The binder covered a helical surface of Cmr5, the CRISPR type III-B/RAMP module-associated protein from bacteria, where exposed hydrophobic side chains lay among polar and positively charged ones. The binder was a nanobody (VHH), numbered here sequentially along its chain and not by an antibody scheme. All structures and effects on binding were computed, not measured in an experiment.

Target sequence: MISQNQKRAAYALEKVKAYLYSLKSEKDKKEFKSFVAGLPAMILQNGFGLTMAFLLSKQKDSEKTKQKVAFDQIKEWVVECSEITKNYFKDTNARSNDKDFLLHINKLDQIQYRTIQQEALNLLEWIKRYAAAFVIDEGD

Starting binder: QVQLQESGGGLVQAGGSLRLSCAASGSISSFDLMGWYRQAPGKQREFVAISFGDFTLYAGSVKGRFTISRDNAKNTVYLQMNSLEPEDTAVYYCNVFKGDDSYWGQGTQVTVSA

Co-folded model of the target and the binder:
């Protein structure tokens, strides 16, 4: 019996480790660490929907940005993995279409919206912890 | 730093129209996320419309009645509001993301009378 929180931790470990391993420079790793550390505050200040729209808006044609990586990790978790939220997207194209995901977030009722926002914050706690653990400044 | 100033609010009869403007102090591009939010007395600020690139998204309660647009040469975002209802009464706020930072205007009051 693995708790939902243990599943979040396992998911975050896998995704953070894989992404950081793919990065060529320590600067890029430090930028990701700093960026994900600020995401919970951005969600609390602007709301889940606006934050996800912002992350998607930063996608570039030439390369996958740290904002798009975070968007993909959070979206995959809430749409496909989380037993708490995945049923909100059951009859939608959210899995395969990022813009349909944003559209559907804006159709959620207030209880569902608060629930998905809390689920994203719970995942981000683990993403932050693993980013901090794997990206170490001198003397840490 | 981006400063935003909303204008175009006012008092209008139900069924009427208003056009809100949001002037930005700095350059905005077609890819910057921008949008409109509203807050009625005693309620939380709620999403109205957002745009980035070719993508637009509307709250269900305003879809088909409201249109977000932008004029990047004038650094201005618009909200055309048609078929206004008393439930649209609120302070309307403009929002822009520039870089990783979110900027908000001071708001403009829209009041729709029955």
């Amino acid at each position: 019996m693995i708790s939902q929180n243990q599943k979040r931790a396992a998911y975050a470990l896998e995704k953070v480790k894989a992404y950081l391993y793919s990065l060529k420079s320590e600067k890029d790793k430090k930028e990701f660490k700093s960026f994900v550390a600020g995401l919970p505050a951005m969600i609390l200040q602007n709301g889940f929907g606006l934050t996800m729209a912002f992350l998607l808006s930063k996608q570039k044609d030439s390369e996958k940005t740290k904002q798009k990586v975070a968007f993909d990790q959070i979206k995959e978790w809430v749409v496909e993995c989380s037993e708490i939220t995945k049923n909100y997207f059951k009859d939608t194209n959210a899995r395969s279409n990022d813009k349909d995901f944003l559209l559907h977030i804006n159709k959620l009722d207030q209880i569902q919206y608060r629930t998905i926002q809390q689920e994203a914050l719970n995942l981000l706690e683990w993403i932050k912890r693993y980013a901090a653990a794997f990206v170490i400044d001198e003397g840490d | 730093q981006v400063q935003l100033q909303e204008s175009g609010g006012g008092l209008v009869q139900a069924g009427g129209s208003l056009r809100l403007s949001c002037a930005a102090s700095g350059s905005i591009s077609s890819f910057d996320l921008m949008g409109w939010y509203r807050q009625a007395p005693g309620k939380q600020r709620e999403f109205v419309a957002i745009s980035f690139g070719d993508f637009t998204l509307y709250a269900g309660s305003v879809k088909g009645r409201f249109t977000i647009s932008r004029d990047n040469a004038k650094n201005t975002v618009y909200l055309q509001m048609n078929s206004l209802e008393p439930e649209d009464t609120a302070v309307y706020y403009c929002n822009v993301f520039k870089g990783d930072d979110s900027y908000w205007g001071q708001g403009t009051q829209v009041t729709v009378s029955a």

In the starting model, the binder's CDR1 and CDR3, helped by framework residues Y37 and W104, gathered around the target's M42, L50, A53 and F54. CDR2 reached the target's L56, S57, K99, L102 and L103. Each mutant was compared with the parent sequence, meaning the best design up to that point.

## Mutant 1: positions 55 and 97

With F to W at position 55 and F to M at position 97, the binder was predicted to fall far short of the parent sequence. Binder F55 in CDR2 had rested on target K99 and L102, and F97 in CDR3 on target M42, L50 and F54. The mutant could not be placed reliably, so neither the larger ring nor the flexible methionine could be blamed alone.

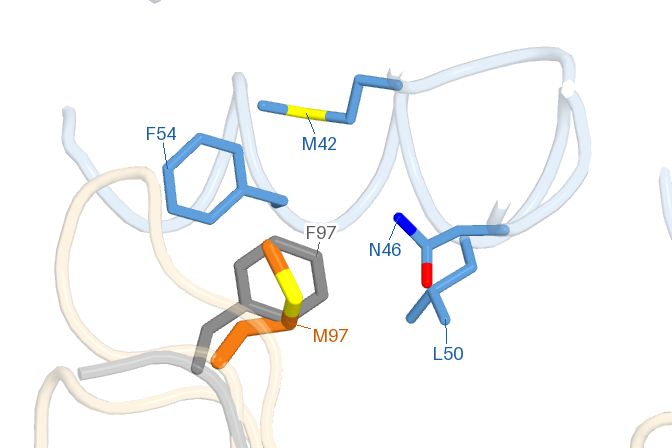
F to M at position 97 by target M42, L50 and F54, with the mutant laid onto the earlier pose (old side chain gray, new orange, target residues blue). The close-ups each come from a single predicted structure, whose polar contacts are dashed; the discussion ignores those that don't recur across predictions.

## Mutant 2: positions 97 and 100

When F to R at position 97 and D to T at position 100 were introduced, predicted binding weakened sharply. In CDR3, D100 had touched target F54 and hydrogen-bonded to target Q67. No dependable pose emerged. Arginine may have suited the hydrophobic surroundings of position 97 poorly, and threonine may have lost the hydrogen bond.

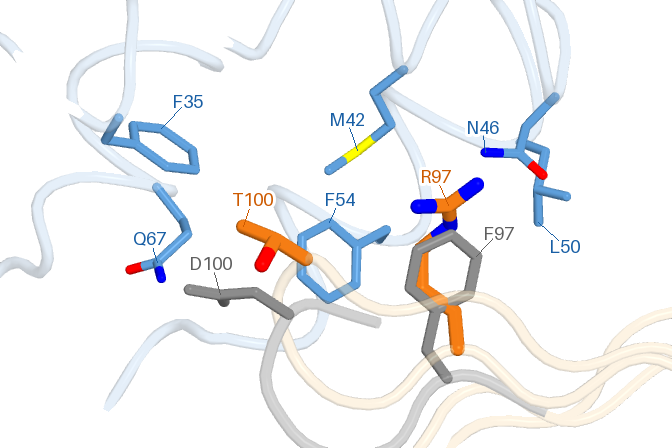
F to R at position 97 and D to T at position 100, laid onto the earlier pose near target M42, L50, F54 and Q67.

## Mutant 3: positions 55 and 95

Under F to D at position 55 and N to F at position 95, the modelled interface became stronger. Binder D55 traded the ring's contacts for a salt bridge with target K99. In CDR3, F95 settled against target L50, which asparagine had only grazed. Both changes made chemical sense, pairing acid with base and ring with leucine, but their contributions were not separated.

Elsewhere, binder L33 shifted from target L50 to S57, binder Y37 hydrogen-bonded to the backbone of target L50, and the backbone of binder G42 bonded to target Q110. This mutant became the parent sequence.

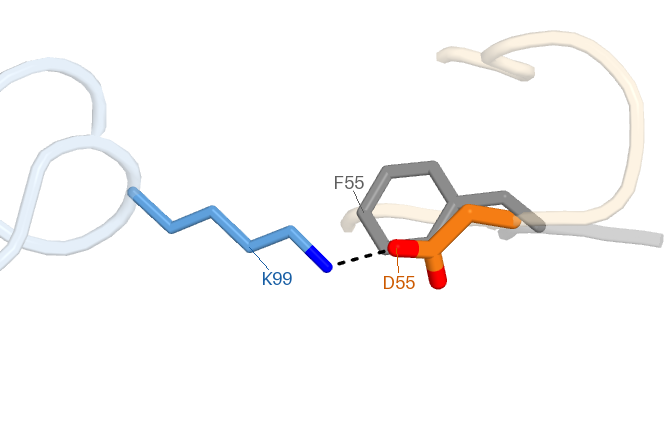
F to D at position 55 beside target K99, with the old binder laid onto the new pose.

## Mutant 4: position 50

Predicted affinity increased for the mutant with I to Y at position 50. This CDR2 isoleucine had scarcely reached target A53, whereas tyrosine lay against both A53 and L50, plausibly filling space left open beside the small alanine. Binder F97 picked up contact with target M42, while the contacts just gained by binder L33, Y37 and G42 disappeared. Y50 joined D55 and F95 in the parent sequence.

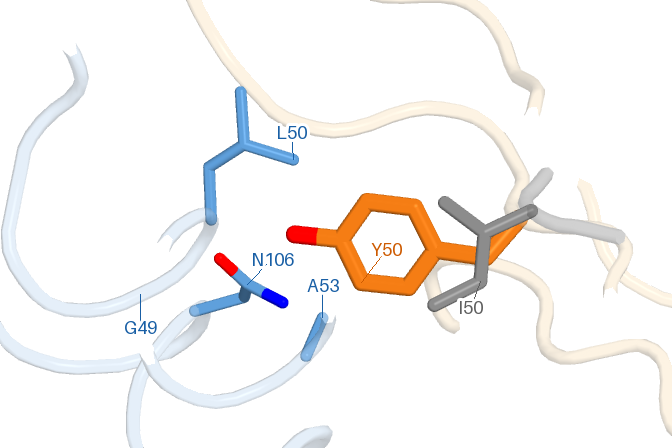
I to Y at position 50, with target G49, L50, A53 and N106.

## Mutant 5: positions 97 and 102

The replacements here were F to M at position 97 and S to Q at position 102, and predicted binding worsened greatly. In the parent sequence, F97 spanned target M42, N46, L50 and F54, and its CDR3 neighbour S102 hydrogen-bonded to target N46. The mutant had no trustworthy placement. Glutamine can also form hydrogen bonds but may have been too long, and the loss of the ring could equally have been responsible.

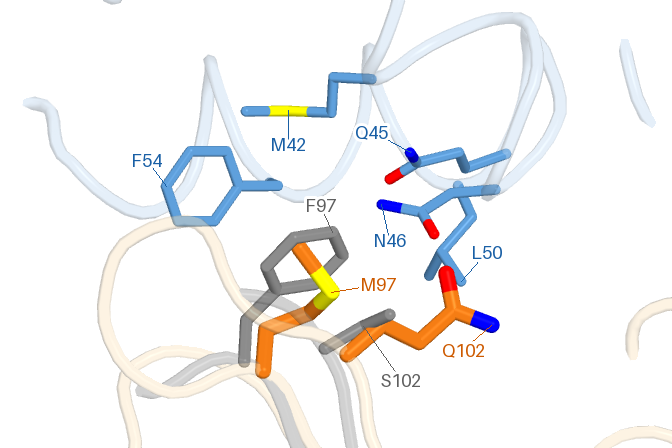
F to M at position 97 and S to Q at position 102, near target M42, N46, L50 and F54.

## Mutant 6: position 97

With F to L at position 97, the binder was expected to bind far less well than the parent sequence. Leucine kept hold of target F54 but lost M42, N46 and L50. A new hydrogen bond from the backbone of binder D100 to target N46 did not compensate. Hydrophobicity alone seemed insufficient here, and the breadth of the flat ring probably mattered.

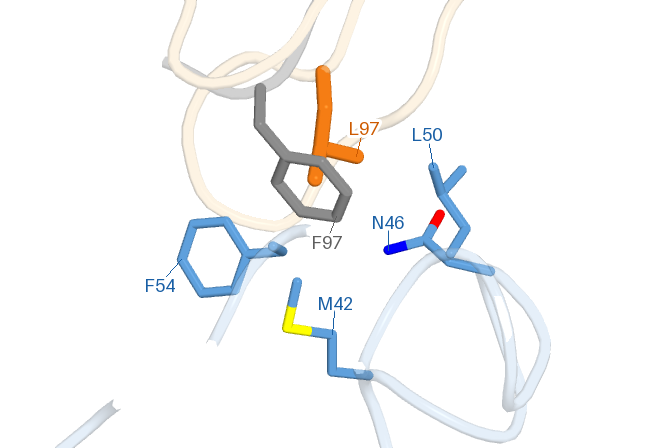
F to L at position 97, with target M42, N46, L50 and F54.

## Mutant 7: position 57

When L to A at position 57 was introduced, computed binding dropped steeply. This CDR2 leucine had nestled against target K99, L102 and L103, and without it the binding mode was uncertain. Alanine's methyl group was probably too short to cover the target's leucines and the hydrocarbon stem of its lysine.

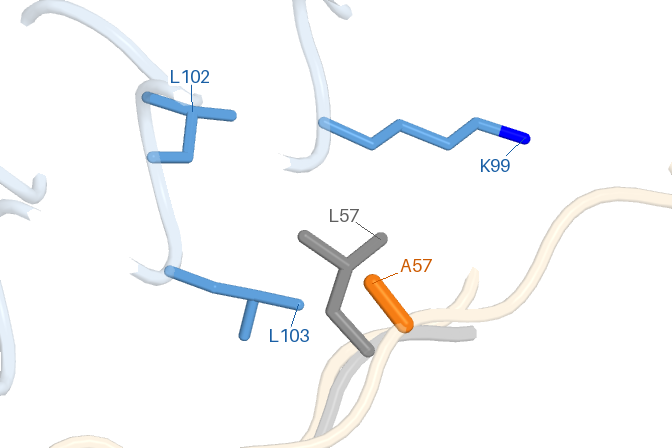
L to A at position 57, with target K99, L102 and L103.

## Mutant 8: positions 31 and 50

Under F to R at position 31 and Y to R at position 50, the predicted interface became much weaker. Binder F31 in CDR1 had merely brushed target S57, while Y50 had covered target L50 and A53. No convincing complex resulted. A charge against that nonpolar patch was the likelier problem, although neither arginine was tried alone.

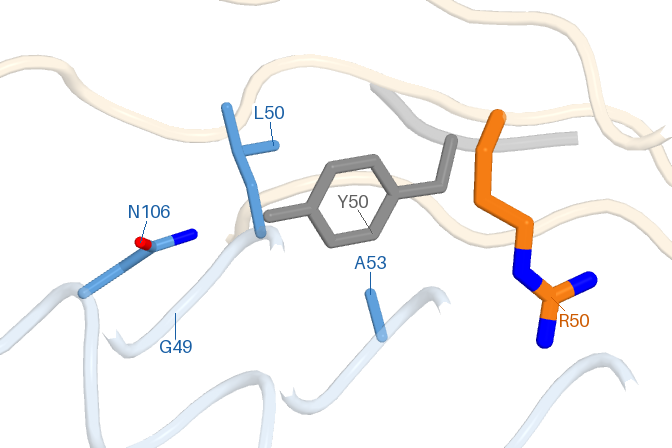
Y to R at position 50, with target G49, L50, A53 and N106.

## Mutant 9: positions 31 and 50

Modelled affinity decreased for the mutant with F to I at position 31 and Y to I at position 50. Binder I31 made no lasting contact, I50 again only skimmed target A53, and F97 lost target M42. The backbone of binder F47 gained a hydrogen bond to target N106, and binder F52 met target L56. The decline fitted a reversal of mutant 4, though position 31 may have contributed.

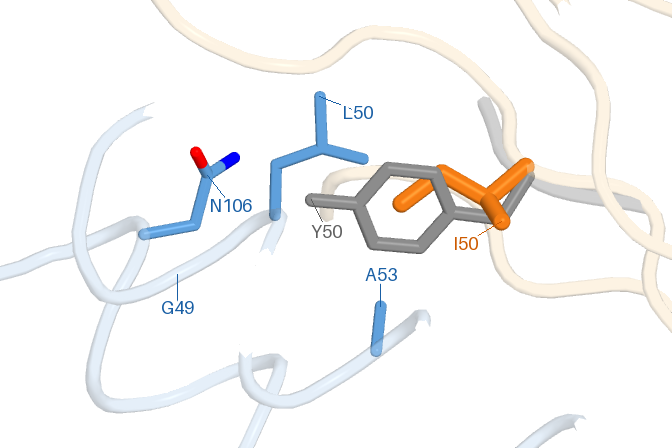
Y to I at position 50, with target G49, L50, A53 and N106.

## Mutant 10: positions 50 and 102

This mutant combined Y to V at position 50 with S to T at position 102, and its predicted binding was much worse. It could not be positioned with confidence. Valine was presumably too short to replace tyrosine against target L50 and A53. Threonine kept a hydroxyl, but its extra methyl might have disturbed the bond to target N46.

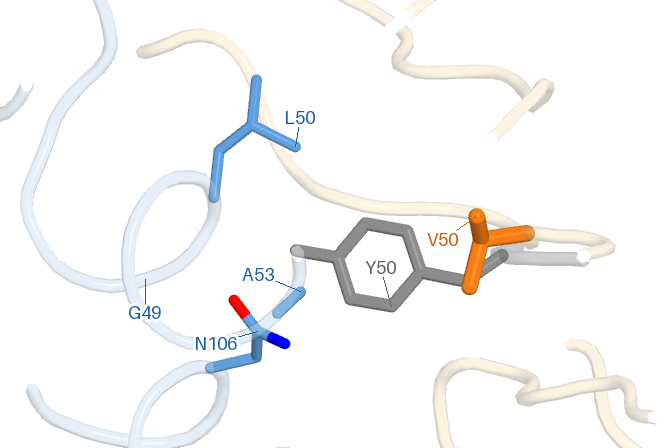
Y to V at position 50, laid onto the earlier pose near target L50 and A53.

## Mutant 11: positions 55 and 97

With D to N at position 55 and F to Q at position 97, the binder was predicted to trail the parent sequence by a wide margin. Its pose was unresolved. Asparagine lacked the charge for a salt bridge with target K99, and glutamine offered a polar amide to target M42, L50 and F54. Either change could have accounted for the loss.

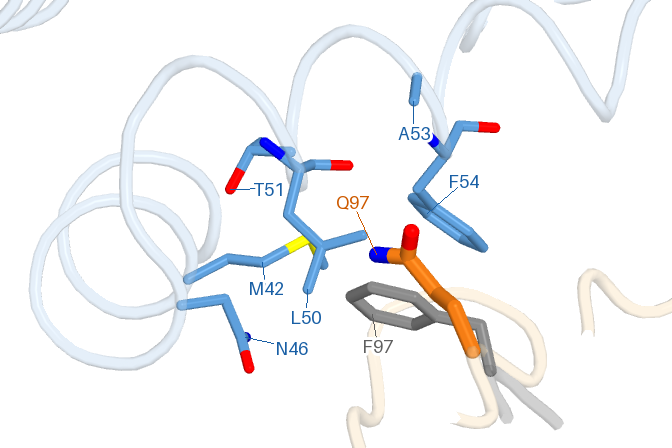
F to Q at position 97, laid onto the earlier pose near target M42, N46, L50 and F54.

## Mutant 12: position 97

When F to S at position 97 was introduced, expected binding weakened severely, and no credible pose remained. Small, polar serine would probably have left target M42, L50 and F54 uncovered. Like mutant 6, this tied a large predicted loss to position 97 alone.

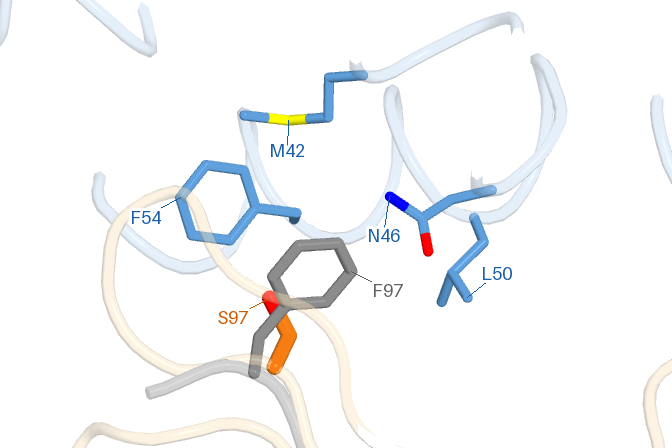
F to S at position 97, laid onto the earlier pose near target M42, N46, L50 and F54.

## Mutant 13: position 102

Under S to W at position 102, the computed interface became far weaker. Serine had hydrogen-bonded to target N46, and the tryptophan mutant had no well-defined placement. The bulky indole removed the hydroxyl and may also have crowded the target's helix.

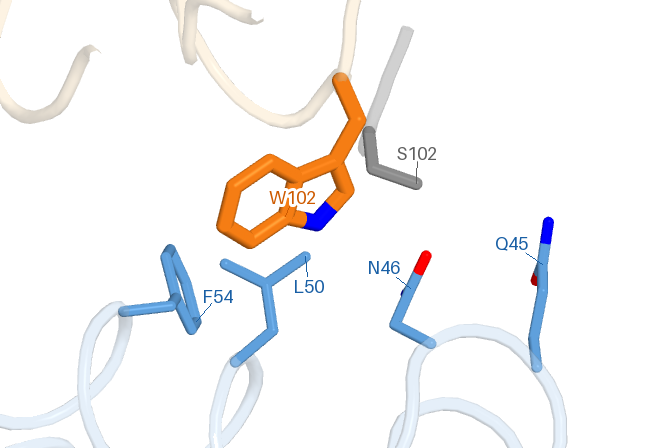
S to W at position 102, with target Q45, N46, L50 and F54.

## Mutant 14: position 33

Predicted affinity fell greatly for the mutant with L to Y at position 33. This CDR1 leucine had fitted against target A53 and F54, and the mutant's pose was unreliable. Tyrosine had helped beside the same alanine from position 50, but here it may have been too long or too polar.

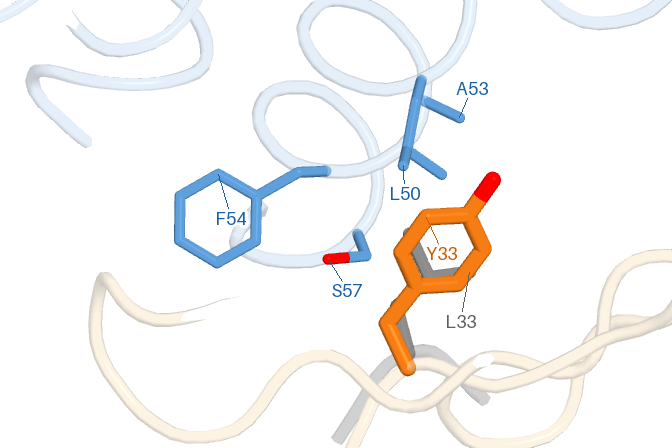
L to Y at position 33, with target L50, A53, F54 and S57.

## Mutant 15: positions 100 and 102

The changes were D to G at position 100 and S to I at position 102, and modelled binding worsened by a large amount. Binder G100 gave up the aspartate's contact with target M42 and hydrogen-bonded to target N46 through its backbone. Binder I102 leaned on target N46 and L50 in place of serine's hydrogen bond.

Binder D32, F52 and the T56 backbone gained contacts with target K58, L56 and K99 respectively, while binder Q44 lost target Q110. These exchanges did not clearly explain so large a drop.

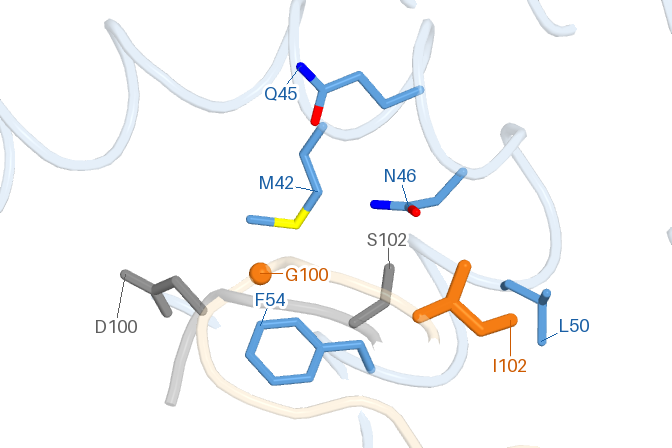
D to G at position 100 and S to I at position 102, near target M42, N46 and L50.

## Mutant 16: position 50

With Y to F at position 50, the binder was predicted to perform far below the parent sequence. Phenylalanine still lay against target L50 and A53, and the only contact lost was between binder Q44 and target Q110. The result implied that tyrosine's hydroxyl mattered, but no hydrogen bond had been identified for it, so the contacts left the reason open.

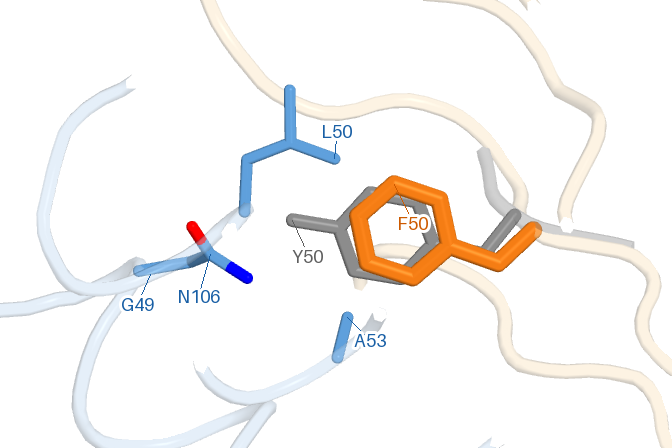
Y to F at position 50, with target G49, L50, A53 and N106.

## Mutant 17: position 95

When F to R at position 95 was introduced, predicted binding deteriorated sharply. The ring had rested on target L50, and the mutant found no secure pose. Since the starting binder had tolerated a small, neutral asparagine here, arginine's length or charge probably added to the cost of losing the ring.

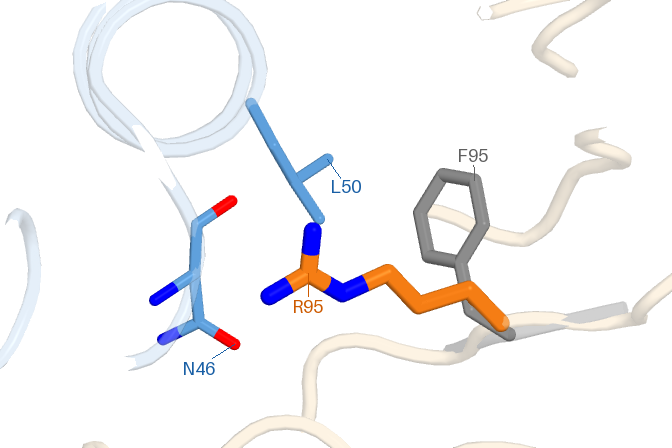
F to R at position 95, laid onto the earlier pose near target N46 and L50.

## Mutant 18: position 33

Under L to R at position 33, the modelled interface became much weaker, with no reliable arrangement of the complex. A long, charged side chain was probably a poor substitute for leucine against target A53 and F54. Together with mutant 14, this suggested a site suited to a compact, nonpolar residue.

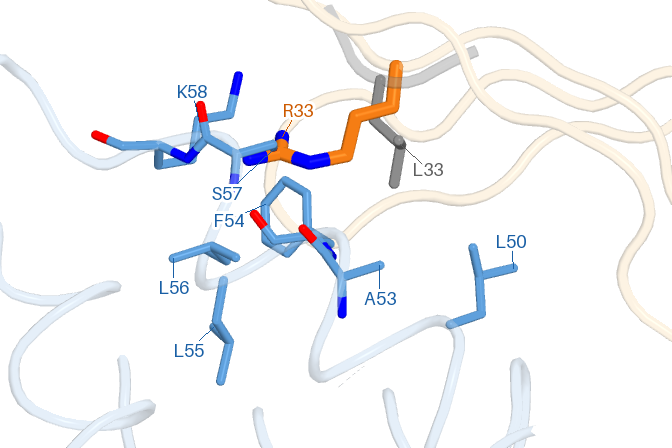
L to R at position 33, laid onto the earlier pose near target A53, F54, S57 and K58.

## The resulting design

The best design overall was mutant 4, carrying I to Y at position 50, F to D at position 55 and N to F at position 95. It was predicted to bind far better than the starting binder, although confidence in its interface was only moderate.

Final binder: QVQLQESGGGLVQAGGSLRLSCAASGSISSFDLMGWYRQAPGKQREFVAYSFGDDTLYAGSVKGRFTISRDNAKNTVYLQMNSLEPEDTAVYYCFVFKGDDSYWGQGTQVTVSA

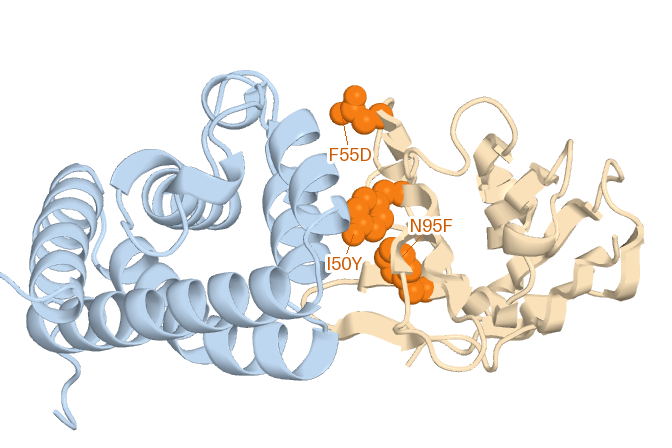
The whole final complex, with the target pale blue, the binder pale orange and side chains that differ from the start as orange spheres.

## What the target wanted from a binder

The predictions favored broad hydrophobic coverage of target L50 and its neighbours M42, A53 and F54. On the binder, that meant phenylalanine at position 97, tyrosine specifically at 50, leucine at 33 and phenylalanine at 95, supported by framework Y37 and W104. Leucine at binder position 57 covered a second patch, formed by target K99, L102 and L103.

Polar contacts complemented these patches. Binder S102 hydrogen-bonded to target N46, and binder D55 and D32 formed salt bridges with target K99 and K58, although the separate value of those acids was not established.

The predictions argued against shrinking the side chains at binder positions 57 and 97, adding bulk at 33 or 102, placing arginine against the hydrophobic patch, and removing the hydroxyl of binder Y50.